Student: The target is the Aste57867_22758 protein from Aphanomyces stellatus: MLIAFLLVATAVSSAVGQTYCHRCTGGLLSNANDGGDRLQAPTRRMLVDPWTQGSLRYATYQRDDNFVLYSFSTGHRMPVWDAKSWSAWYTDASILRQTGQGQVIMQGDGNLVLVVLDRVVWSTETSMRGVGPYCLTLSMSCHLVILDSDCKTIWSVPSP

The starting design is a 66-residue minibinder: GEAEREERVRKLEASAAKLRELIAQHEAKRASGEDPEAQAEDEDGMTIAEVLKTILSRVQSLLREQ

Here is the predicted structure of the unmutated complex.
């Protein structure tokens, strides 16, 4: 009696709109349509970590125009990094009346920018690093990171 | 493939369960009145429990996309 063991190869459709790193699920995706590239008050202020890998984390664009990474380790809300993007308002009183109405945009050139009233008030200064497209996401090591299409980290906070 | 999708689903479901537990804990802390952090609102007027509910809503949206 001959027993033929047939390996069934499951045809995995690599239906590849996969231009982003596979770790970009839930992140801000450069060049995404319908606002998938940005945080925009008031409708979407938070980039969330959808995974429970030790602590809950989220980054948020706040009404004070700061961009802050929070962690919920041990059930307390702890800021672990911030952009200090509110500091641009100290010297220009006309801008102060528009706080909380900005956007955080993952751009197709690899730069992450915070824009208020058509002004870039903070950025990661990462234009032309790596190979697009890019995402802003949260890493397993509690860092807010920009990944290029090869999953290379081109920016990470907090800084070492 | 299907194994990777199943693992993503398992991880998202675990996150949702953890978030529901944390929401219940923080709501109980608010109701007791003995935890100033549970009462505190952030720059957007949101308590910790309200932030956690926003995160849960996003996790549930990602689950529907799987």
């Amino acid at each position: 009696m001959l027993i033929a063991f047939l390996l069934v190869a499951t045809a995995v459709s690599s239906a590849v709109g996969q231009t982003y790193c596979h770790r970009c699920t839930g992140g801000l995706l450069s060049n995404a349509n319908d606002g998938g590239d940005r945080l925009q008050a008031p409708t979407r202020r938070m980039l969330v970590d959808p995974w429970t890998q030790g602590s809950l984390r989220y980054a948020t664009y706040q009404r004070d125009d700061n961009f802050v990474l929070y962690s919920f380790s041990t059930g307390h809300r702890m800021p672990v990094w911030d952009a200090k993007s509110w500091s641009a308002w100290y010297t220009d009183a006309s801008i102060l009346r528009q706080t909380g109405q900005g956007q955080v945009i993952m751009q197709g050139d690899g730069n992450l920018v915070l824009v208020v009233l058509d002004r870039v008030v903070w950025s990661t200064e990462t234009s032309m690093r790596g190979v697009g497209p890019y995402c802003l996401t949260l890493s397993m090591s509690c860092h807010l990171v920009i990944l290029d299409s090869d999953c290379k980290t081109i920016w990470s906070v907090p800084s070492p | 493939g299907e194994a990777e999708r199943e693992e993503r689903v398992r991880k998202l479901e675990a996150s949702a369960a953890k978030l529901r537990e944390l929401i219940a804990q923080h709501e109980a802390k608010r109701a007791s009145g003995e935890d100033p952090e549970a009462q505190a609102e952030d720059e957007d007027g949101m308590t910790i429990a309200e932030v956690l509910k926003t995160i849960l809503s996003r996790v549930q949206s990602l689950l529907r996309e799987q």

Tutor: All the structures and binding changes here are computed predictions, with no measurement to confirm them.

Student: Is the E13Q+D44N variant a poorer binder than the starting design?

Tutor: No, it is predicted to bind better, and becomes the working design. In the binder's loop, D44 forms a salt bridge with target R45. Neutral N44 gives that up, but hydrogen-bonds to target T60 and the backbone of T43 and Y61. An amide can donate hydrogen bonds as well as accept them, which may suit this site. Position 13 makes no lasting contact either way, though its effect isn't isolated.

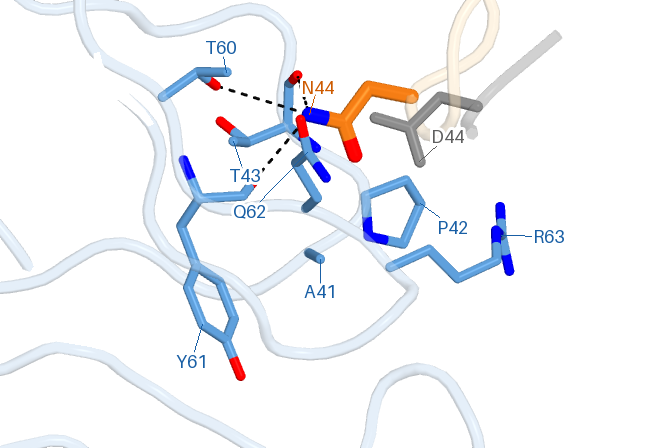
D44N beside target T43, T60 and Y61, with the old side chain gray, the new one orange and target residues blue. In every panel, a dashed line is a polar contact in that particular model; the text goes by what most predictions agree on, which may be fewer bonds.

Student: Does the D42Y+N44L variant still hold onto the target as well?

Tutor: No, it is expected to hold on less well, so we drop it. Binder D42 pairs with the positive charge of target R77, whereas tyrosine rests against R63. Leucine at 44 touches target T60, but its side chain cannot hydrogen-bond. Either polar loss could be responsible.

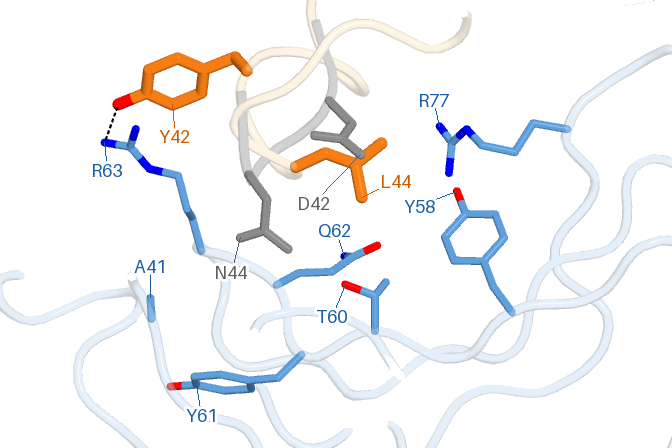
D42Y+N44L with target T60, Y61, R63 and R77.

Student: Does S15F+M46W give better affinity than the working design has?

Tutor: No, predicted affinity is about equal, and neither change is kept. On the first helix, position 15 trades a hydrogen bond to target P50's backbone for ring contacts with P50, Q53 and G54. Binder W46 reaches target R45 and bonds to R77 through its backbone, while the D42 salt bridge disappears. Gains and losses may cancel.

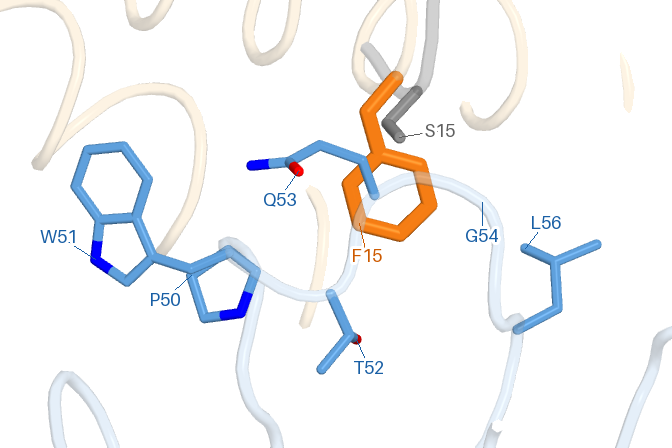
S15F with the target stretch from P50 to G54.

Student: How does D42P look for binding?

Tutor: Poor; modelled binding deteriorates, so D42 stays. Proline only grazes target R77 and has no charge to pair with it. Binder N44 also loses its hydrogen bond to target T60, suggesting that the rigid proline disturbs the surrounding loop.

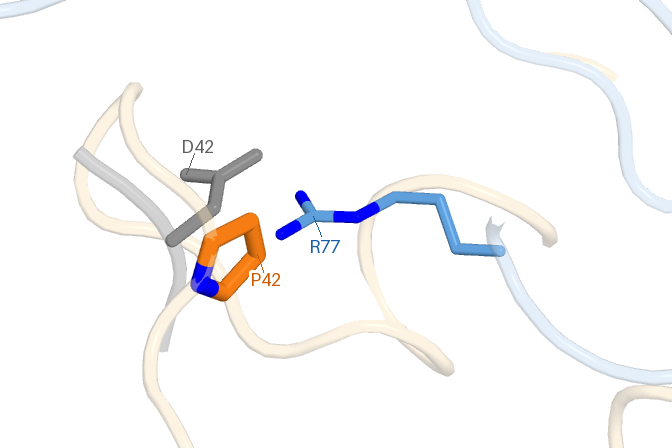
D42P beside target R77.

Student: Is A14V+H26R likely to hurt the interaction?

Tutor: No, it is predicted to stay about the same, and we leave both out. Binder A14 only brushes target Q53, and valine makes no consistent contact. R26 hydrogen-bonds to the backbone of target G75, which histidine hardly reaches, but binder I48 loses touch with target F72. An extra hydrogen bond need not bring a net gain.

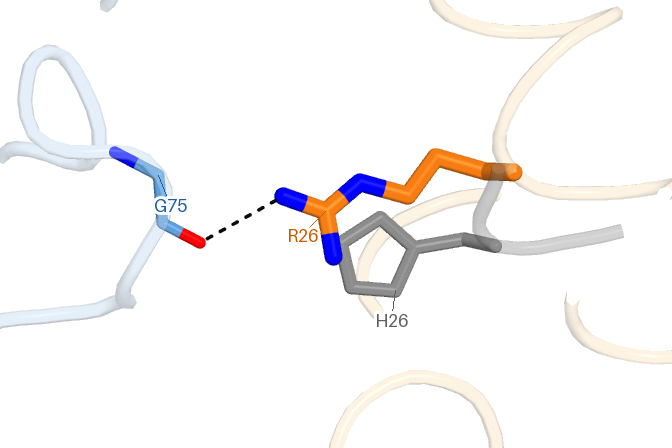
H26R beside target G75.

Student: Is the K18L+E37Q variant a poorer binder than the working design?

Tutor: Yes, a poorer one by prediction, so it is discarded. Leucine at 18 lies against target Q53, where lysine only skims L56. In the loop, Q37 still touches target H76 but lacks the glutamate's hydrogen bond, and the D42 salt bridge goes too. Removing negative charge near target H76 and R77 is a plausible cause, though K18L may contribute.

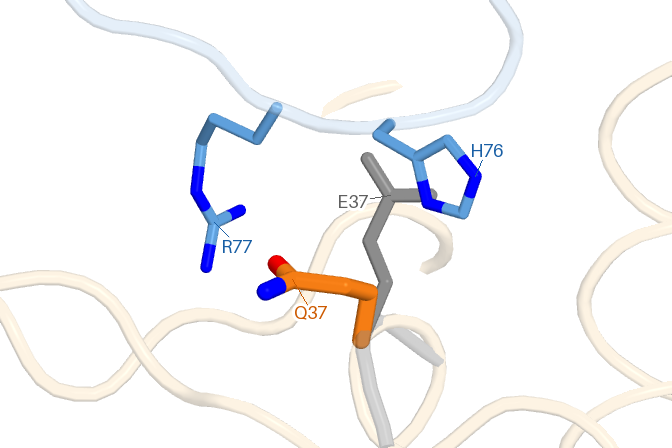
E37Q with target H76 and R77, the old binder overlaid on the new pose.

Student: With N44L+E50D, does the binder hold on as well as before?

Tutor: No, its computed hold is far weaker, and we reject the pair. L44 sits against target T60 and Q62 without the asparagine's hydrogen bonds. Position 50, on the second helix, goes from faint contact with target R44 to nothing persistent. Elsewhere, binder E37 replaces D42 as the charge partner of target R77, and binder S15 loses its hydrogen bond, so the disturbance seems widespread.

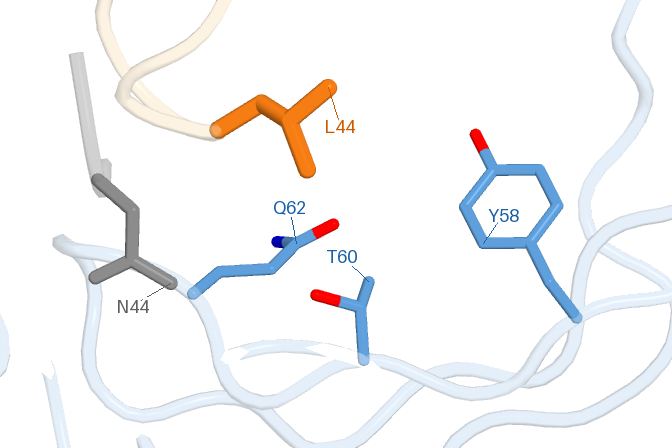
N44L with target Y58, T60 and Q62, the old binder overlaid on the new pose.

Student: Does Q66D improve affinity?

Tutor: No, predicted affinity is poorer, so Q66 remains. This is the binder's last residue, and neither version stays in touch with the target. The contacts don't explain the result.

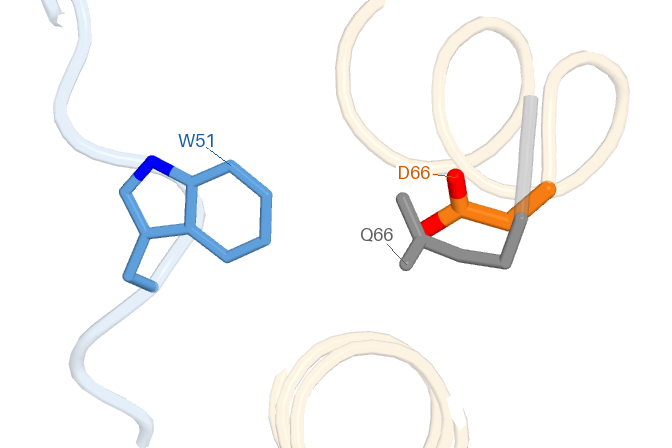
Q66D with target W51.

Student: How does E43G+G45V look?

Tutor: Very poor; predicted binding deteriorates sharply, so neither goes forward. Binder E43 lies against target Q62 and D64. Glycine removes a like-charge pairing with D64, but also those contacts, and merely brushes R63. Position 45 shifts its faint contact from target R44 to R77. Binder D42 loses its salt bridge and N44 its bond to target T60. Glycine allows backbone angles that valine resists, so these swaps may reshape the loop.

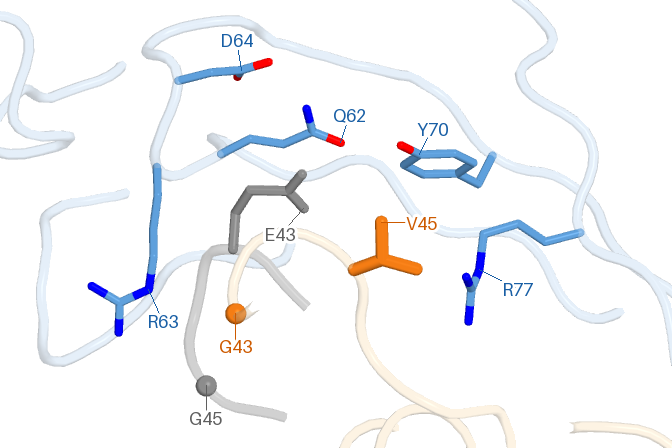
E43G+G45V with target Q62, R63, D64 and R77.

Student: Would L12D+Q66A hurt the interaction?

Tutor: Yes, it is expected to, and the working design stands. Binder L12 nestles against the rings of target P50 and W51, while aspartate keeps only P50. A short, charged side chain is probably a bad match for that hydrophobic surface. A66 stays clear of the target, but Q66D shows that this doesn't rule out an effect.

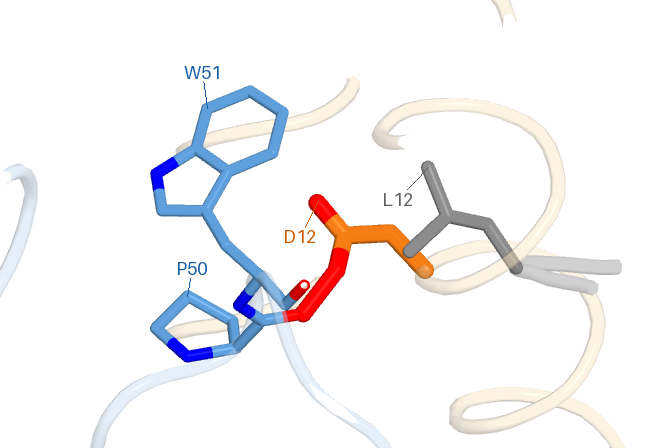
L12D with target P50 and W51.

Student: Is the L52I+V59L variant a poorer binder?

Tutor: No, it is modelled as an equivalent one, and isn't adopted. On the second helix, position 52 moves from target F72 to L56, and the longer L59 touches V48 as well as P50. Meanwhile binder L12 leaves target W51, and binder L62 leaves P50. The hydrophobic contacts seem to be redistributed with little net effect.

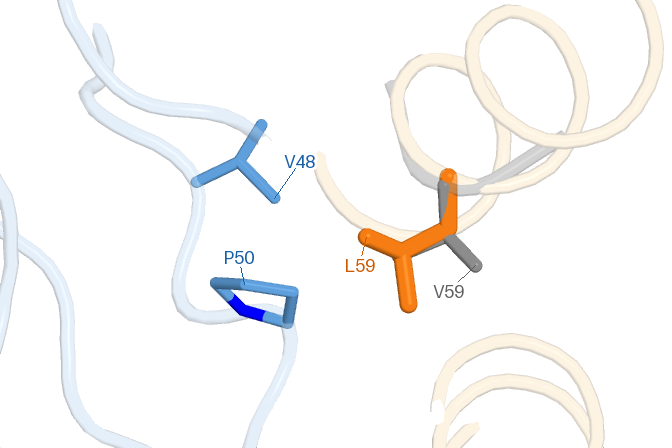
V59L with target V48 and P50, the old binder overlaid on the new pose.

Student: Does the S15R+L52F variant hold on as well as the working design?

Tutor: Yes, and even better in the prediction, so both changes are carried forward. Where serine bonds to target P50's backbone, R15 bonds to the backbone of T52 and G54 and lies along T52 and L56. Arginine's reach and hydrogen-bond donors plausibly suit this loop's carbonyls. Binder F52 spans target L56 and F72, whereas leucine and isoleucine each meet just one. Either change could be supplying the gain.

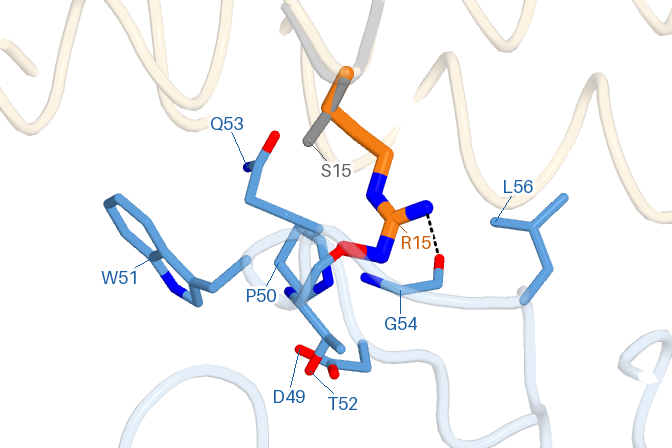
S15R with target P50, T52, G54 and L56, the old binder overlaid on the new pose.

Student: Does E37V give better affinity?

Tutor: No, computed affinity is poorer, so we keep E37. Valine still touches target H76, but cannot make the glutamate's hydrogen bonds to H76 and the R77 backbone. The D42 salt bridge also goes, as in the variant containing E37Q. This single change suggests that the acid helps seat the binder's loop.

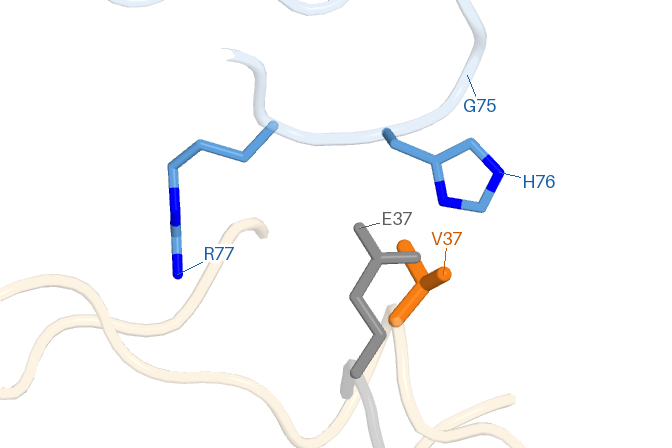
E37V with target G75, H76 and R77.

Student: How does L19E+I55V look for binding?

Tutor: Very poor; predicted binding falls steeply, and the pair is set aside. In the working design, binder L19 meets target L56 and binder I55 meets target V48. The variant cannot be placed reliably on the target, so its contacts are unknown. Adding charge at one hydrophobic position and shortening another could weaken the interface or the packing between the helices.

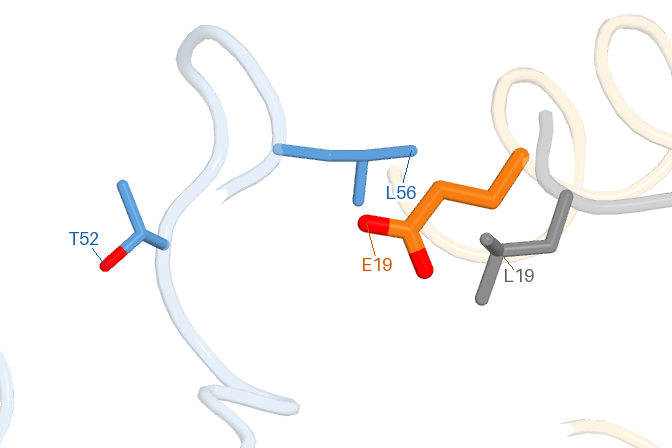
L19E with target T52 and L56, the variant overlaid on the earlier design's pose.

Student: Is K18E likely to hurt the interaction?

Tutor: No, it is predicted to help, and it joins the working design. Lysine has no lasting contact here, whereas E18 hydrogen-bonds to target Q53 and the backbone of G54. Glutamate can accept hydrogen bonds, which lysine's charged tip cannot. Binder R15 also gains bonds to target Q53 and S55, although it and L19 leave target L56. The acid may help position the arginine a helical turn away.

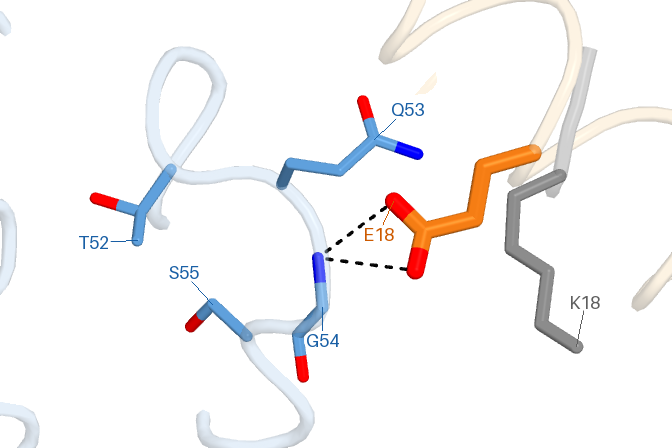
K18E with target T52, Q53, G54 and S55.

Student: Is the variant with N44L alone a poorer binder?

Tutor: Yes, far poorer by prediction, so N44 stays. The asparagine now hydrogen-bonds to target T60 and the backbone of Y61 and R63. With leucine, no dependable bound arrangement emerges. The two are similar in size, which points to the polar amide as the important feature.

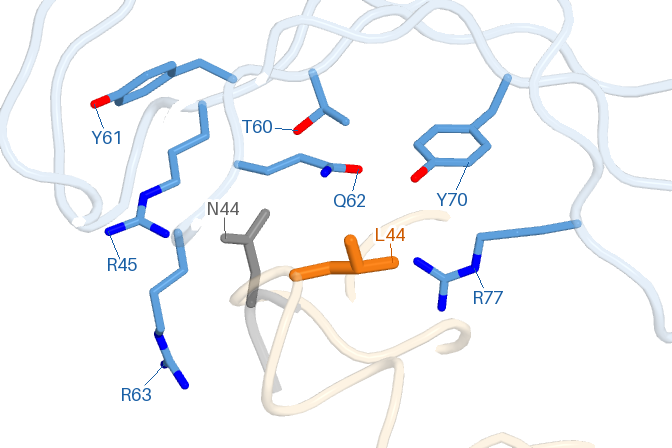
N44L with target T60, Y61, Q62 and R63.

Student: Does D42E+N44G hold onto the target as well as before?

Tutor: No, it is expected to hold on far less well, and we drop it. E42 keeps the charge but loses the salt bridge to target R77, and G44 has no side chain to replace the asparagine's bonds. Neither stays in contact. Even binder R15 and E18 lose their bonds to target Q53, so changes in the loop appear to unsettle the first helix's grip.

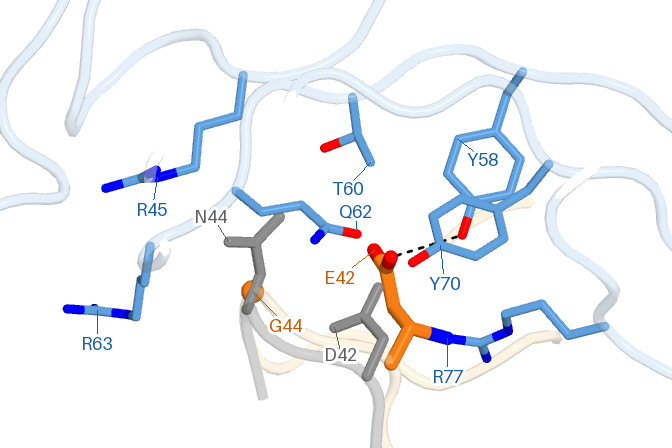
D42E+N44G with target T60, R63 and R77.

Student: Does E37Y+N44Q give better affinity than the working design has?

Tutor: No, predicted affinity is much poorer, so neither is kept. Y37 touches target H76 but loses the bond to R77's backbone. Q44 keeps an amide, bonding to target R45 and Y61, yet misses T60. Binder R15 and E18 again lose their bonds to target Q53. Glutamine may be too long here, though losing E37 could also account for the decline.

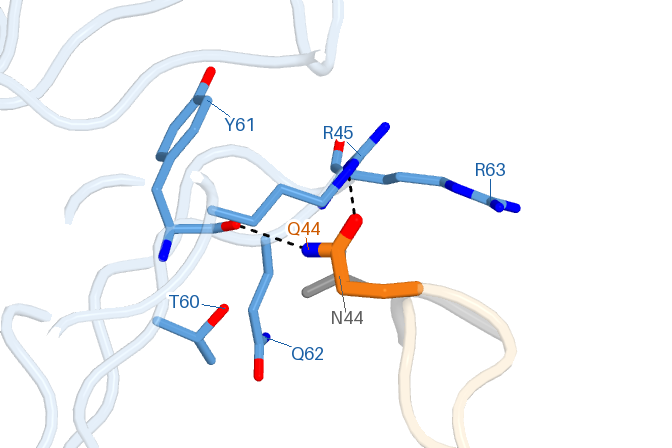
N44Q with target R45, T60, Y61, Q62 and R63.

Student: Which design comes out best overall?

Tutor: The one carrying E13Q+S15R+K18E+D44N+L52F, which has a confidently modelled interface and is predicted to bind far better than the start. Its sequence is: GEAEREERVRKLQARAAELRELIAQHEAKRASGEDPEAQAEDENGMTIAEVFKTILSRVQSLLREQ

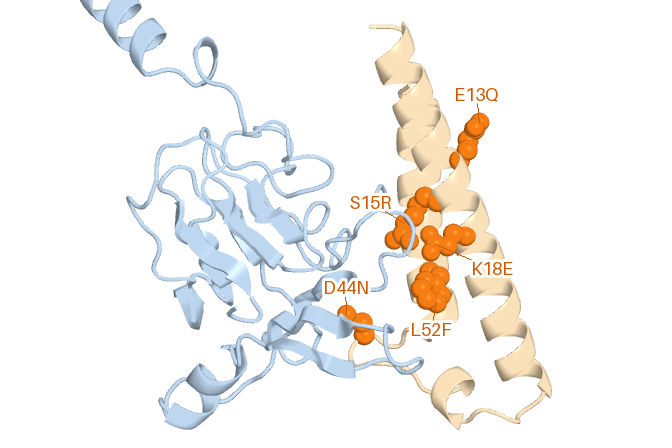
The whole final complex, with the target pale blue, the binder pale orange and side chains that differ from the start as orange spheres.

Student: So what does this target want from a binder?

Tutor: In the binder's loop, the predictions favor precisely placed polar side chains: asparagine at 44 for target T60 and the neighboring backbone, glutamate at 37 for H76 and R77, and aspartate at 42 for R77. On the first helix, they favor glutamate at 18 and arginine at 15 for the target loop around T52 to S55, though the arginine's benefit is seen only together with F52.

They also favor keeping hydrophobic contacts: binder L12 against target W51, F52 against F72, and I55 against V48. Binder I48, V51, V59 and L62 extend that surface across the target's M46, P50 and F72.

They disfavor leucine at 44, valine at 37, proline at 42 and, for no evident reason, aspartate at 66. Variants with several changes also warn against other replacements at 37, 42 and 44, acids at hydrophobic positions 12 and 19, and moving the loop's glycine from 45 to 43.